# Redesigning a nanobody against the heme-degrading monooxygenase HmoA

The target is the heme-degrading monooxygenase HmoA from Actinomycetes.

Target sequence: MRIEHALLSVKPSEQPEFEKAFPEAQQVIAKAPGFQFIDLLRDVKGGTYLLIVAWANDEAGANEFHASELYEQWTALLDPFLAQPQDSSLFELLSHYPG

Starting nanobody, numbered sequentially along the chain rather than by an antibody scheme: QVQLVESGGGLVQAGGSLRLSCAASGFDDEGDKAHWYRQAPGKEREWVAAIYGGNGKVHYADSVKGRFTISRDNAKNTVYLQMNSLKPEDTAVYYCNVKAEEDGVDNKYYWGQGTQVTVSS

The predicted pose of the binder on its target:
């Protein structure tokens, strides 16, 4: 399983509308092959959001999504809220301890 | 080393047109997305337009739809923003932003220095 991590710089004036619009973007990425889950986190100090996306593997996951028409739809929904482009990093899950 | 150079800004009357160019050097990337952003004095930087590198799909902010056109010439590694029917509220510094690979290093986003657009009433 791969974990994709992205920081989003949402304009402060747009944060409430971004949060209301995000479920539509979730419906888009949920159609992607290999999609497992997505979490949207808001920085408790404000100013940024963290996306965490889990993918089953690279071949059917993040790389295929980023090359797809679904990604075009995803960015079209989110770009209006951003002060800079979304940029992400992909991590291999090595350890999980549910507590 | 990746470098972006914007040009084509200037002073224009309301209703006029300008074409911005963003010439990129030091990268070779057919799959990446390019953006135009703008920032007026005292305001947050805002997204204007995007072009998807692979298939040329384009997206626009609502405030510019029907007036602005983003395009790309892959042979010249240049992104354009054609701005028609300009309004005083379009006055800003316009920034080009592209995702590019530098000498086999992972893709990252690069910013141009910006070009000033001033629309007089």
């Amino acid at each position: 399983m791969r974990i994709e991590h992205a920081l989003l710089s949402v304009k402060p004036s747009e944060q409430p509308e971004f949060e209301k619009a995000f479920p539509e973007a979730q419906q888009v990425i949920a159609k992607a092959p290999g999609f497992q889950f997505i979490d949207l986190l808001r920085d408790v100090k404000g100013g940024t959001y963290l996306l965490i996306v889990a993918w089953a593997n690279d071949e059917a996951g993040a790389n295929e999504f980023h090359a797809s028409e679904l990604y075009e739809q995803w960015t079209a929904l989110l770009d209006p809220f951003l002060a800079q482009p979304q940029d992400s990093s992909l991590f291999e899950l090595l350890s999980h301890y549910p507590g | 080393q990746v470098q972006l150079v914007e040009s084509g800004g200037g002073l224009v009357q309301a209703g006029g047109s300008l074409r911005l160019s963003c010439a990129a050097s030091g990268f070779d990337d057919e799959g990446d997305k390019a953006h135009w952003y703008r920032q007026a004095p005292g305001k947050e930087r805002e997204w204007v337009a995007a072009i998807y590198g692979g298939n040329g799909k384009v997206h626009y902010a609502d405030s510019v739809k029907g007036r602005f056109t983003i395009s790309r010439d892959n042979a010249k590694n240049t992104v354009y923003l054609q701005m028609n029917s300009l309004k005083p509220e379009d006055t800003a510094v316009y920034y080009c932003n592209v995702k590019a690979e530098e000498d086999g290093v992972d893709n990252k986003y690069y910013w141009g220095q910006g070009t000033q657009v001033t629309v007089s009433s």

All structures and outcomes here come from a structure prediction model rather than from measurement, so real binding may differ.

## Round 1: Tyr109Glu

The first swap puts glutamate in place of Tyr109 in the binder's CDR3. The tyrosine rests against the target's Pro85 and Asp87 and hydrogen bonds to the backbone of Gln86.

The swap is predicted to diminish binding sharply, so the starting sequence remains the working design. The model cannot place the variant reliably. Losing the ring probably matters, and a negative charge near the target's Asp87 may add to the cost.

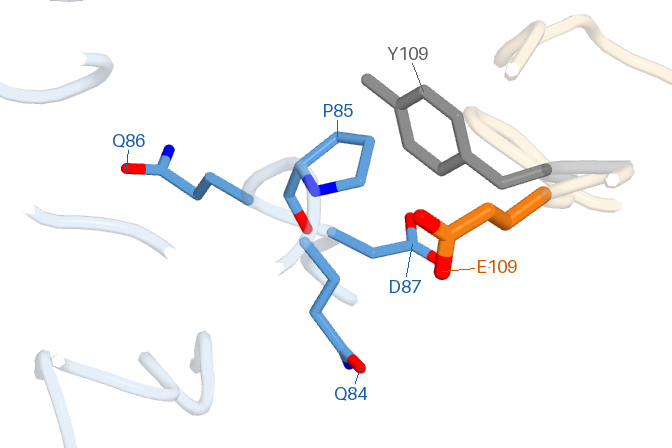
Tyr109Glu laid onto the earlier pose beside target residues Gln84 to Asp87, with the old side chain gray, the new one orange and the target's residues blue. Dashes in these pictures mark polar contacts in a single prediction; a bond that most other predictions lack is treated as absent in the text.

## Round 2: Lys99Gln

Lys99, also in CDR3, has no consistent contact with the target. It becomes glutamine, which is polar but uncharged.

The variant ranks better and becomes the working design. Gln99 makes no lasting contact either, but the binder's Val105 now settles against the target's Leu90. The benefit may therefore be indirect, through the way the loop sits.

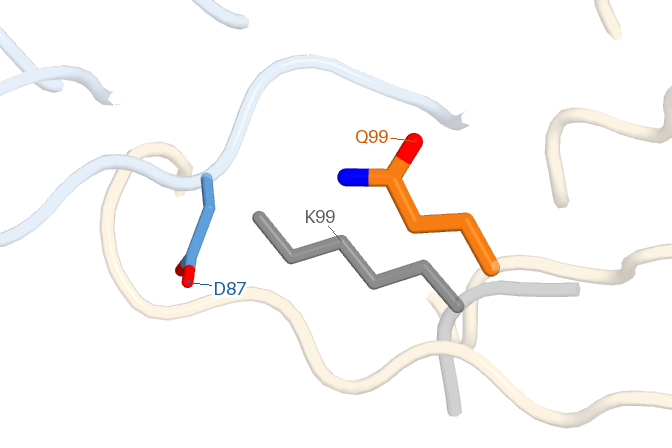
Lys99Gln, shown with the target's Asp87.

## Round 3: Asn97Gln

At the base of CDR3, Asn97 lies against the target's Pro85. Glutamine keeps its amide and lengthens the side chain by one carbon.

By the model, this nanobody is far less likely to bind, and Asn97 stays. No dependable arrangement of the complex emerges. Such a large response to a small extension suggests there is little spare room beside the proline.

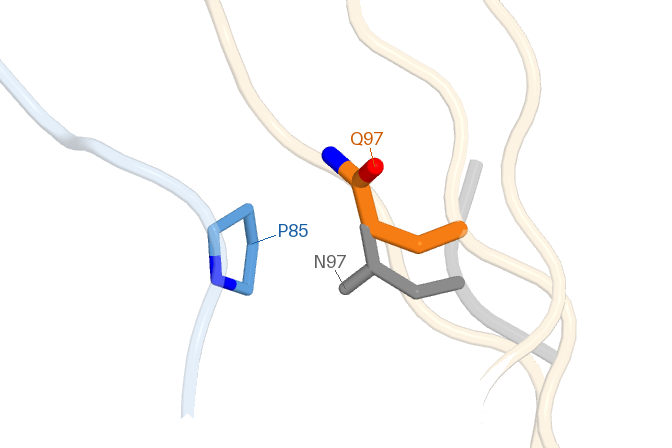
Asn97Gln beside the target's Pro85.

## Round 4: Val105Ile

Val105 in CDR3 nestles among the target's Glu4, Ala62, Asn63, His66, Ser88, Ser89 and Leu90, and its backbone hydrogen bonds to Asn63. Isoleucine is similarly branched and one carbon larger.

The ranking is essentially unchanged, and valine is kept. Ile105 still meets Glu4, His66, Ser88 and Leu90, though without the backbone bond. This patch seems to tolerate a similar hydrophobic shape while offering no reward for the added bulk.

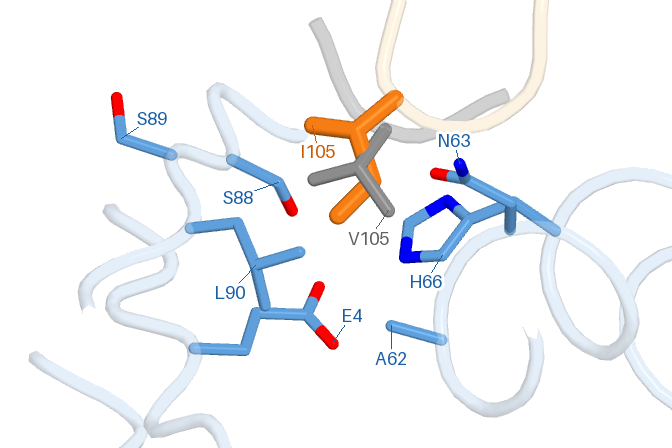
Val105Ile among target residues including Glu4, Asn63, His66 and Leu90.

## Round 5: Asp106Ser

The neighboring binder residue, Asp106, only grazes the target's Ser88, Ser89 and Leu90. Serine shortens it and removes its charge.

Predicted binding stays about level, and the working design retains aspartate. Ser106 has no persistent partner on the target, which suggests that this side chain contributes little at this stage.

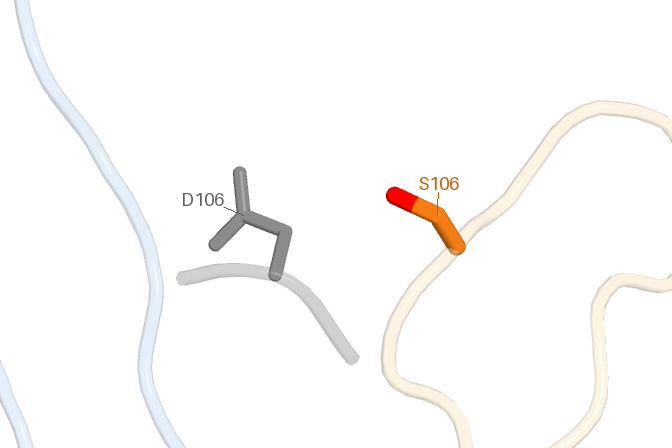
Asp106Ser, with the old binder laid onto the new pose and no target residue near enough to draw.

## Round 6: His59Leu

In CDR2, His59 touches the target's Ala76 and hydrogen bonds to Asp79, both in a helix. It is swapped for the nonpolar leucine.

This is predicted to destabilize the complex severely, so histidine stays. The model finds no convincing placement for the variant. Leucine could plausibly cover an alanine, but it cannot hydrogen bond to Asp79 and may leave that carboxylate poorly satisfied.

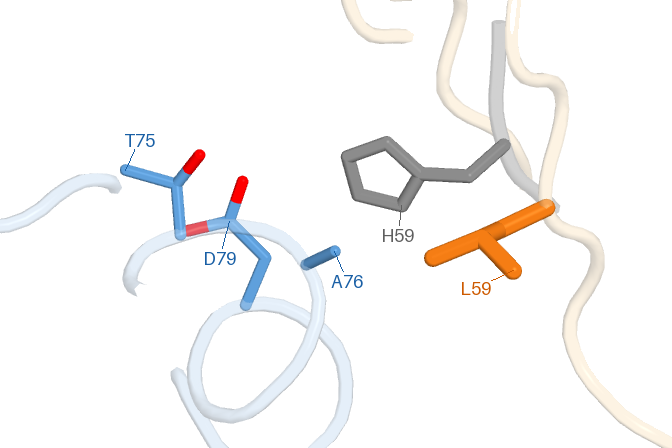
His59Leu facing the target's Thr75, Ala76 and Asp79.

## Round 7: Lys33Glu + Val105Pro

Lys33 in CDR1 leans on the target's Tyr71, and glutamate reverses its charge. In the same variant, proline replaces Val105, which occupies the patch around the target's Asn63 and Leu90.

The pair ranks far worse and is dropped, with no trustworthy pose to inspect. Proline restricts the backbone and lacks an amide hydrogen, while glutamate brings negative charge toward an acidic stretch of the target. Either could be responsible, and this round cannot separate them.

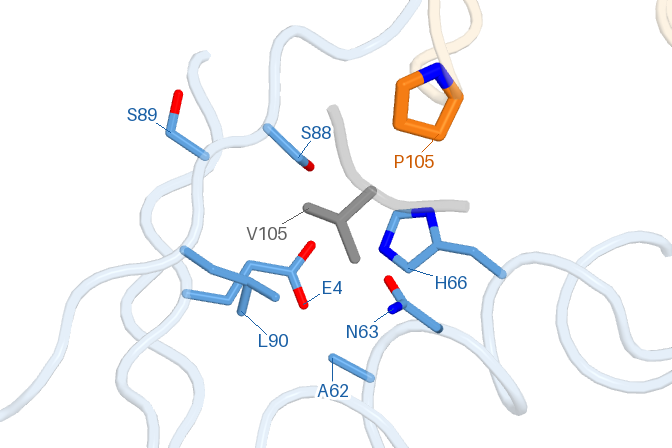
Val105Pro laid onto the earlier pose, with target residues including Asn63, His66 and Leu90.

## Round 8: Asp32Ile + Glu101Ile

Two acidic binder residues, Asp32 in CDR1 and Glu101 in CDR3, both become isoleucine. Neither is in regular contact with the target.

Together the swaps are predicted to boost binding, and both join Gln99 in the working design. The isoleucines form no stable contacts themselves. Elsewhere, the binder's His35 gains a hydrogen bond to the target's Asp79, and Tyr109 gains one to the target's Gln84 while slipping off Pro85. Shedding two negative charges may suit this acidic target, or the loops may shift, but neither swap can be credited alone.

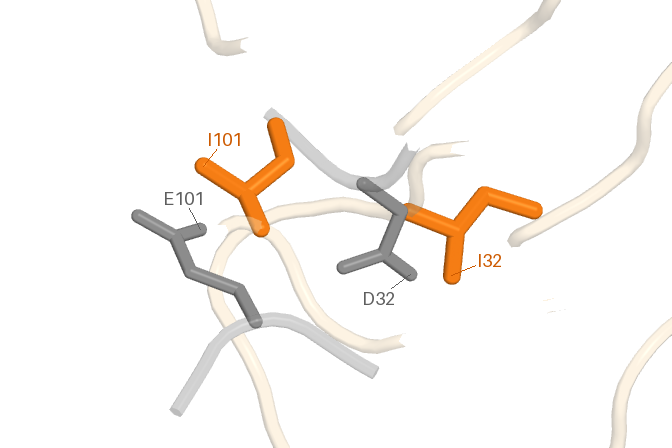
Asp32Ile + Glu101Ile, with no target residue close enough to appear.

## Round 9: Tyr52Asp

Tyr52 in CDR2 lies along the target helix, against Glu72 and Thr75, and hydrogen bonds to Asp79. It is replaced by aspartate.

The model finds binding much less likely, and tyrosine is retained. Asp52 touches only Glu72, which puts two negative charges close together. Repulsion probably compounds the loss of the ring and of the bond to Asp79.

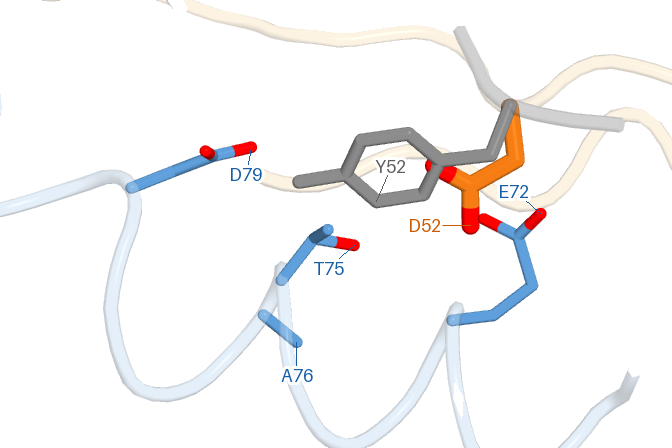
Tyr52Asp alongside the target's Glu72, Thr75, Ala76 and Asp79.

## Round 10: Val105Gly

Glycine removes the side chain of the binder's Val105, which sits between the target's helical Ala62, Asn63 and His66 and its strand residues Glu4, Ser88 and Leu90.

The result ranks far below the working design and is set aside. Gly105 merely brushes the target's Glu59, Asn63, His66 and Leu90. New hydrogen bonds form to the target's His66, Glu69 and Glu72, but others to Ser13, Ala83 and Gln84 vanish. Valine may act as an anchor, without which the whole nanobody shifts.

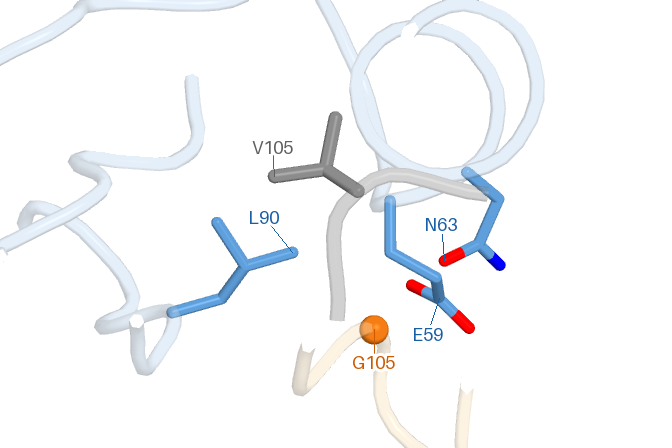
Val105Gly, with the old binder laid onto the new pose near the target's Glu59, Asn63 and Leu90.

## Round 11: Tyr52Pro + Asp106Leu

Proline replaces the binder's Tyr52, the partner of the target's Glu72, Thr75 and Asp79. Leucine replaces Asp106, which by now hydrogen bonds to the backbone of the target's Leu90.

The combination is predicted to diminish binding and is not kept. Pro52 reaches only Glu72. Leu106 moves onto the target's Glu4, Ala62, Asn63, His66 and Ser88, while Val105 lets go of Glu4, Ala62 and Ser88. Leucine thus seems mostly to take over its neighbor's job, which may not make up for the missing tyrosine, although the two effects are not isolated.

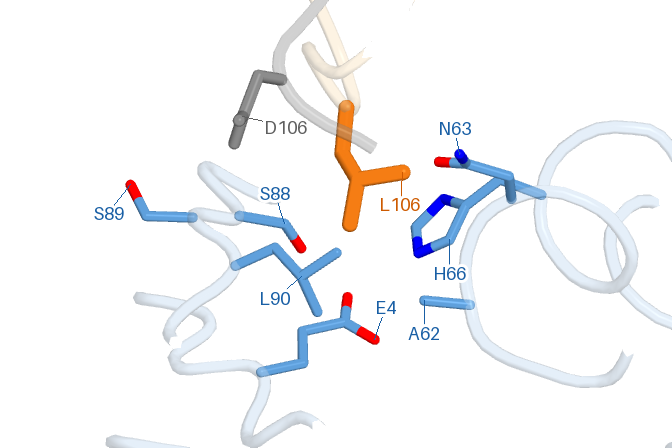
Asp106Leu among target residues including Glu4, Ala62, His66 and Ser88.

## Round 12: Val105Phe + Tyr109Asp

Both swaps fall in CDR3. Val105, in the patch around the target's Asn63, becomes phenylalanine. Tyr109, which bonds to the target's Gln84 and rests on Asp87, becomes aspartate.

This variant ranks worse, leaving the working design as it is. Phe105 touches the same residues as valine but lacks the backbone bond to Asn63, and Asp109 hardly reaches the target's Pro85. The binder's Asn107 picks up contacts with the target's Ser88. The lost tyrosine is a plausible cause, though phenylalanine may share the blame.

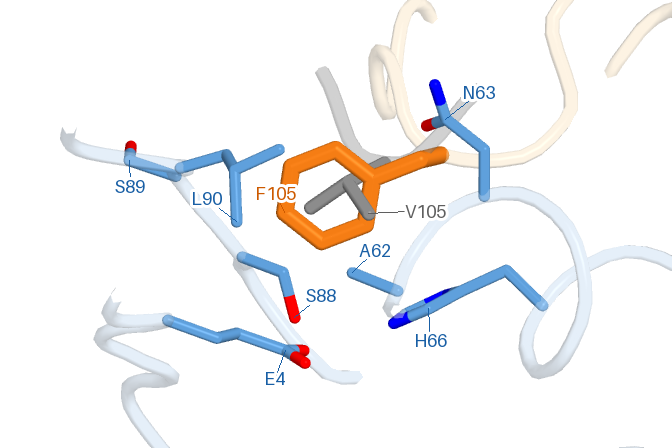
Val105Phe with target residues including Glu4, Asn63, Ser88 and Leu90.

## Round 13: Tyr109Asn

Here Tyr109 alone changes, bringing a small neutral amide to the binder position beside the target's Gln84 and Asp87.

A large destabilization of the complex is predicted, and tyrosine stays. Asn109 does touch the target's Pro85 and bonds to the backbone of Pro85 and Gln86, and the binder's Gln99 and Gly104 gain bonds too. However, Arg45 loses its bond to the target's Ala83, and Val105 leaves the target's Glu4 and Ala62. Since neutral and acidic replacements both fare poorly, the ring itself appears important, and extra hydrogen bonds do not seem to replace it.

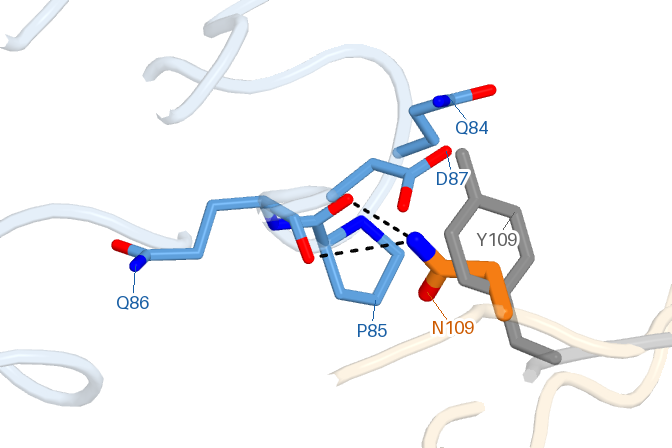
Tyr109Asn beside the target's Gln84, Pro85, Gln86 and Asp87.

## Round 14: Asn97Tyr

The binder's Asn97, in contact with the target's Pro85, becomes tyrosine, a large aromatic residue.

The nanobody is now far less likely to bind, by the model, and the swap is discarded. No well-defined complex is predicted. Aromatic rings often stack well on proline, but as with glutamine, the likely problem here is lack of space.

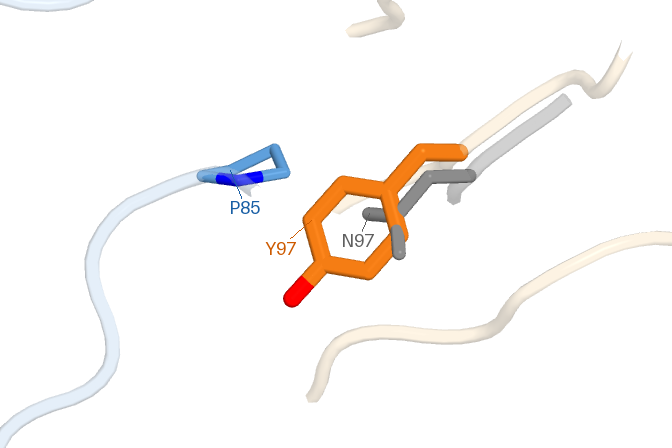
Asn97Tyr next to the target's Pro85.

## Round 15: Tyr52Ser

Serine keeps a hydroxyl group at binder position 52, where tyrosine spans the target's Glu72, Thr75 and Asp79.

The variant ranks far worse and is not carried forward. Its position on the target is uncertain, so new contacts cannot be read. Serine is uncharged, which suggests that repulsion is only part of the trouble with aspartate here. The site probably needs tyrosine's surface and reach.

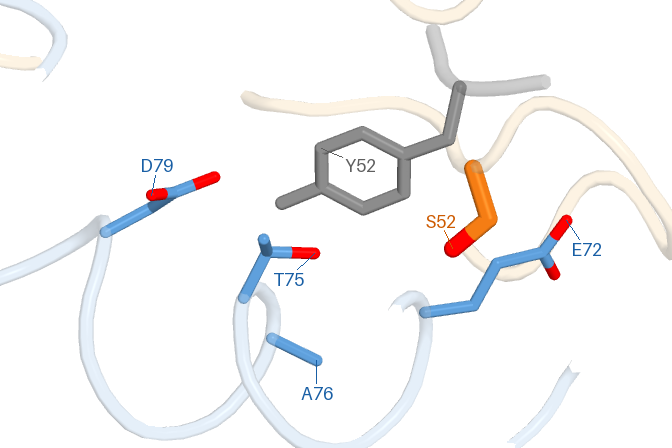
Tyr52Ser with the target's Glu72, Thr75, Ala76 and Asp79.

## Round 16: Asn55Ser

Asn55 in CDR2 hydrogen bonds to the target's Glu72. It becomes serine, a shorter polar residue.

The swap is predicted to stabilize the complex and enters the working design. Ser55 preserves the bond to Glu72. Farther away, the binder's Arg45 gains a hydrogen bond to the target's Gln84, and Tyr109 returns to the target's Pro85. Making the same bond with a shorter side chain may let the nanobody seat more closely.

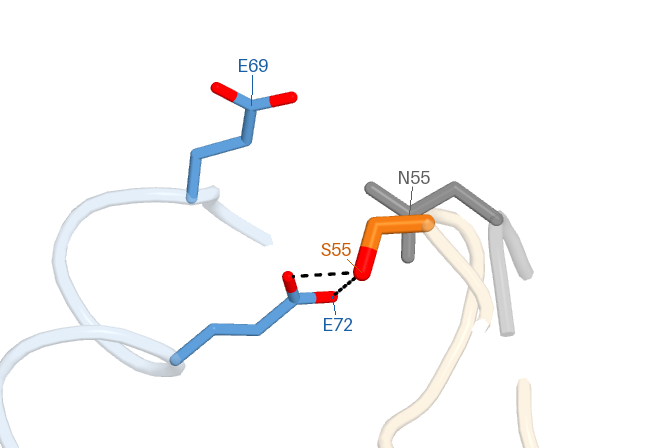
Asn55Ser near the target's Glu69 and Glu72.

## Round 17: Tyr52Thr + Gly53Lys

The binder's Tyr52 now covers the target's Glu72, Thr75 and Ala76, and bonds to Asp79 and the Ala76 backbone. Its neighbor Gly53 only skims Glu72. They become threonine and lysine, respectively.

Predicted binding is greatly diminished, so neither swap is kept. Thr52 contacts only Glu72, and Lys53 finds no steady partner despite the acidic helix nearby. The binder's Lys33 forms a salt bridge with Asp79, but His35 loses its bond there, and Glu44 loses its bonds to the target's Ser13. The result fits the other losses of Tyr52, though lysine may also contribute.

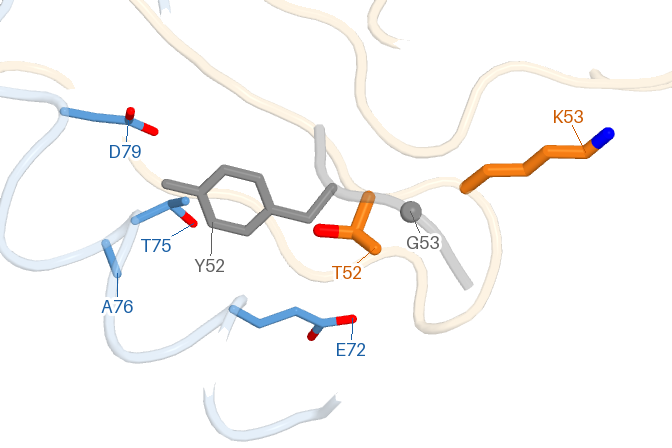
Tyr52Thr + Gly53Lys opposite the target's Glu72, Thr75, Ala76 and Asp79.

## Round 18: Val105Tyr

Tyrosine replaces the binder's Val105, which currently touches the target's Glu4, Ala62, Asn63, His66, Ser88 and Leu90.

The design ranks worse, and valine remains. Tyr105 keeps the backbone bond to Asn63 but lies against only His66, Ser89 and Leu90, and the binder's Tyr109 loses its bond to the target's Gln84. The ring is probably too large to sit as valine does.

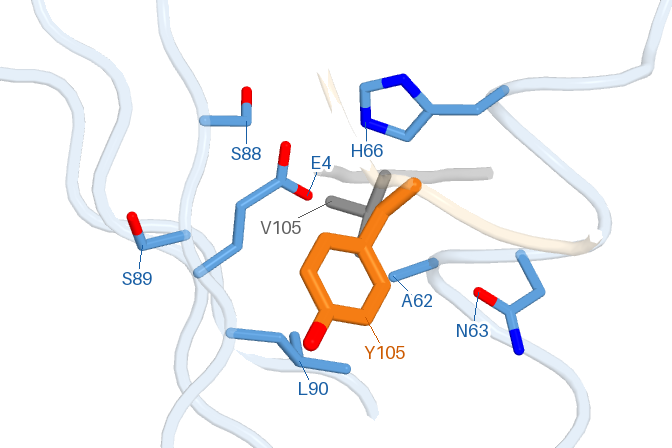
Val105Tyr among target residues including Asn63, His66, Ser89 and Leu90.

## Round 19: Gly53Gln

Gly53 in CDR2, in glancing contact with the target's Glu72, becomes glutamine.

The model rates this variant less likely to bind, so glycine is kept. Gln53 still scarcely meets Glu72. The binder's Tyr52 gains a bond to the target's Thr75 but no longer rests on Ala76, and the bonds from His35 to the target's Asp79 and from Arg45 to its Gln84 disappear. Glycine may permit a loop shape that larger residues disturb.

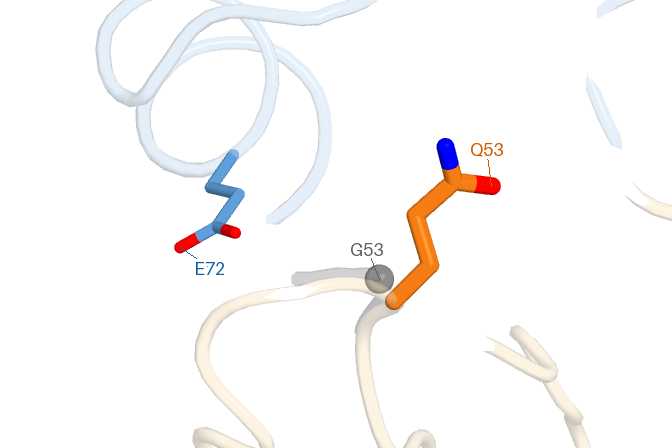
Gly53Gln beside the target's Glu72.

## The final design

The best design is the one from round 16, carrying Asp32Ile + Asn55Ser + Lys99Gln + Glu101Ile. It ranks far better than the starting nanobody, and the model is confident about its interface.

Final sequence: QVQLVESGGGLVQAGGSLRLSCAASGFDDEGIKAHWYRQAPGKEREWVAAIYGGSGKVHYADSVKGRFTISRDNAKNTVYLQMNSLKPEDTAVYYCNVQAIEDGVDNKYYWGQGTQVTVSS

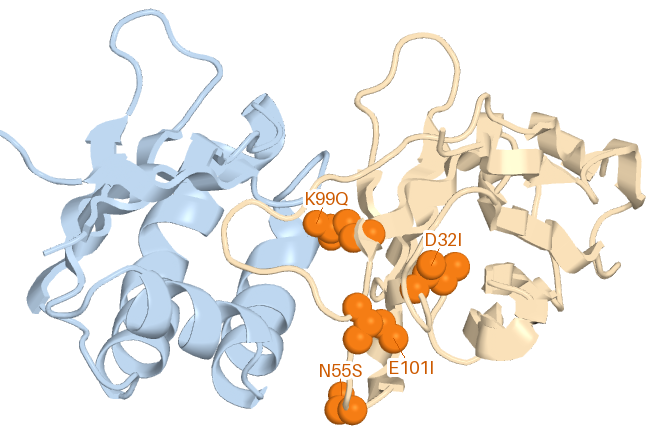
The final complex, with the target pale blue, the binder pale orange and the side chains that differ from the start as orange spheres.

## What this target wants from a binder

The predictions favor a binder that holds three areas of HmoA together. Along the target helix from Glu72 to Pro80, they favor Tyr52, whose ring covers the surface while it hydrogen bonds to Asp79. It is supported by His35 and His59, a short hydrogen bond donor at position 55 and glycine at 53.

On the target loop from Ala83 to Gln86, the model prefers the aromatic Tyr109 and the compact Asn97. The binder's framework also contributes, with Tyr37, Arg45 and Trp111 on this loop, Trp47 on the target's Asp79 and Pro80, and Glu44 on its Lys11 and Ser13, though no swap tests these positions.

In the patch between the target's Glu4, Asn63, His66 and Leu90, a small branched hydrophobic residue at binder position 105 does best, with valine and isoleucine about equal.

The predictions argue against replacing Tyr52 or Tyr109 with small or acidic residues, enlarging positions 53 or 97, putting leucine at 59, or using glycine or tyrosine at 105. The predicted gains come from leaving the main contacts in place and adjusting their surroundings: serine at 55, glutamine at 99, and isoleucines together replacing the acidic residues at 32 and 101.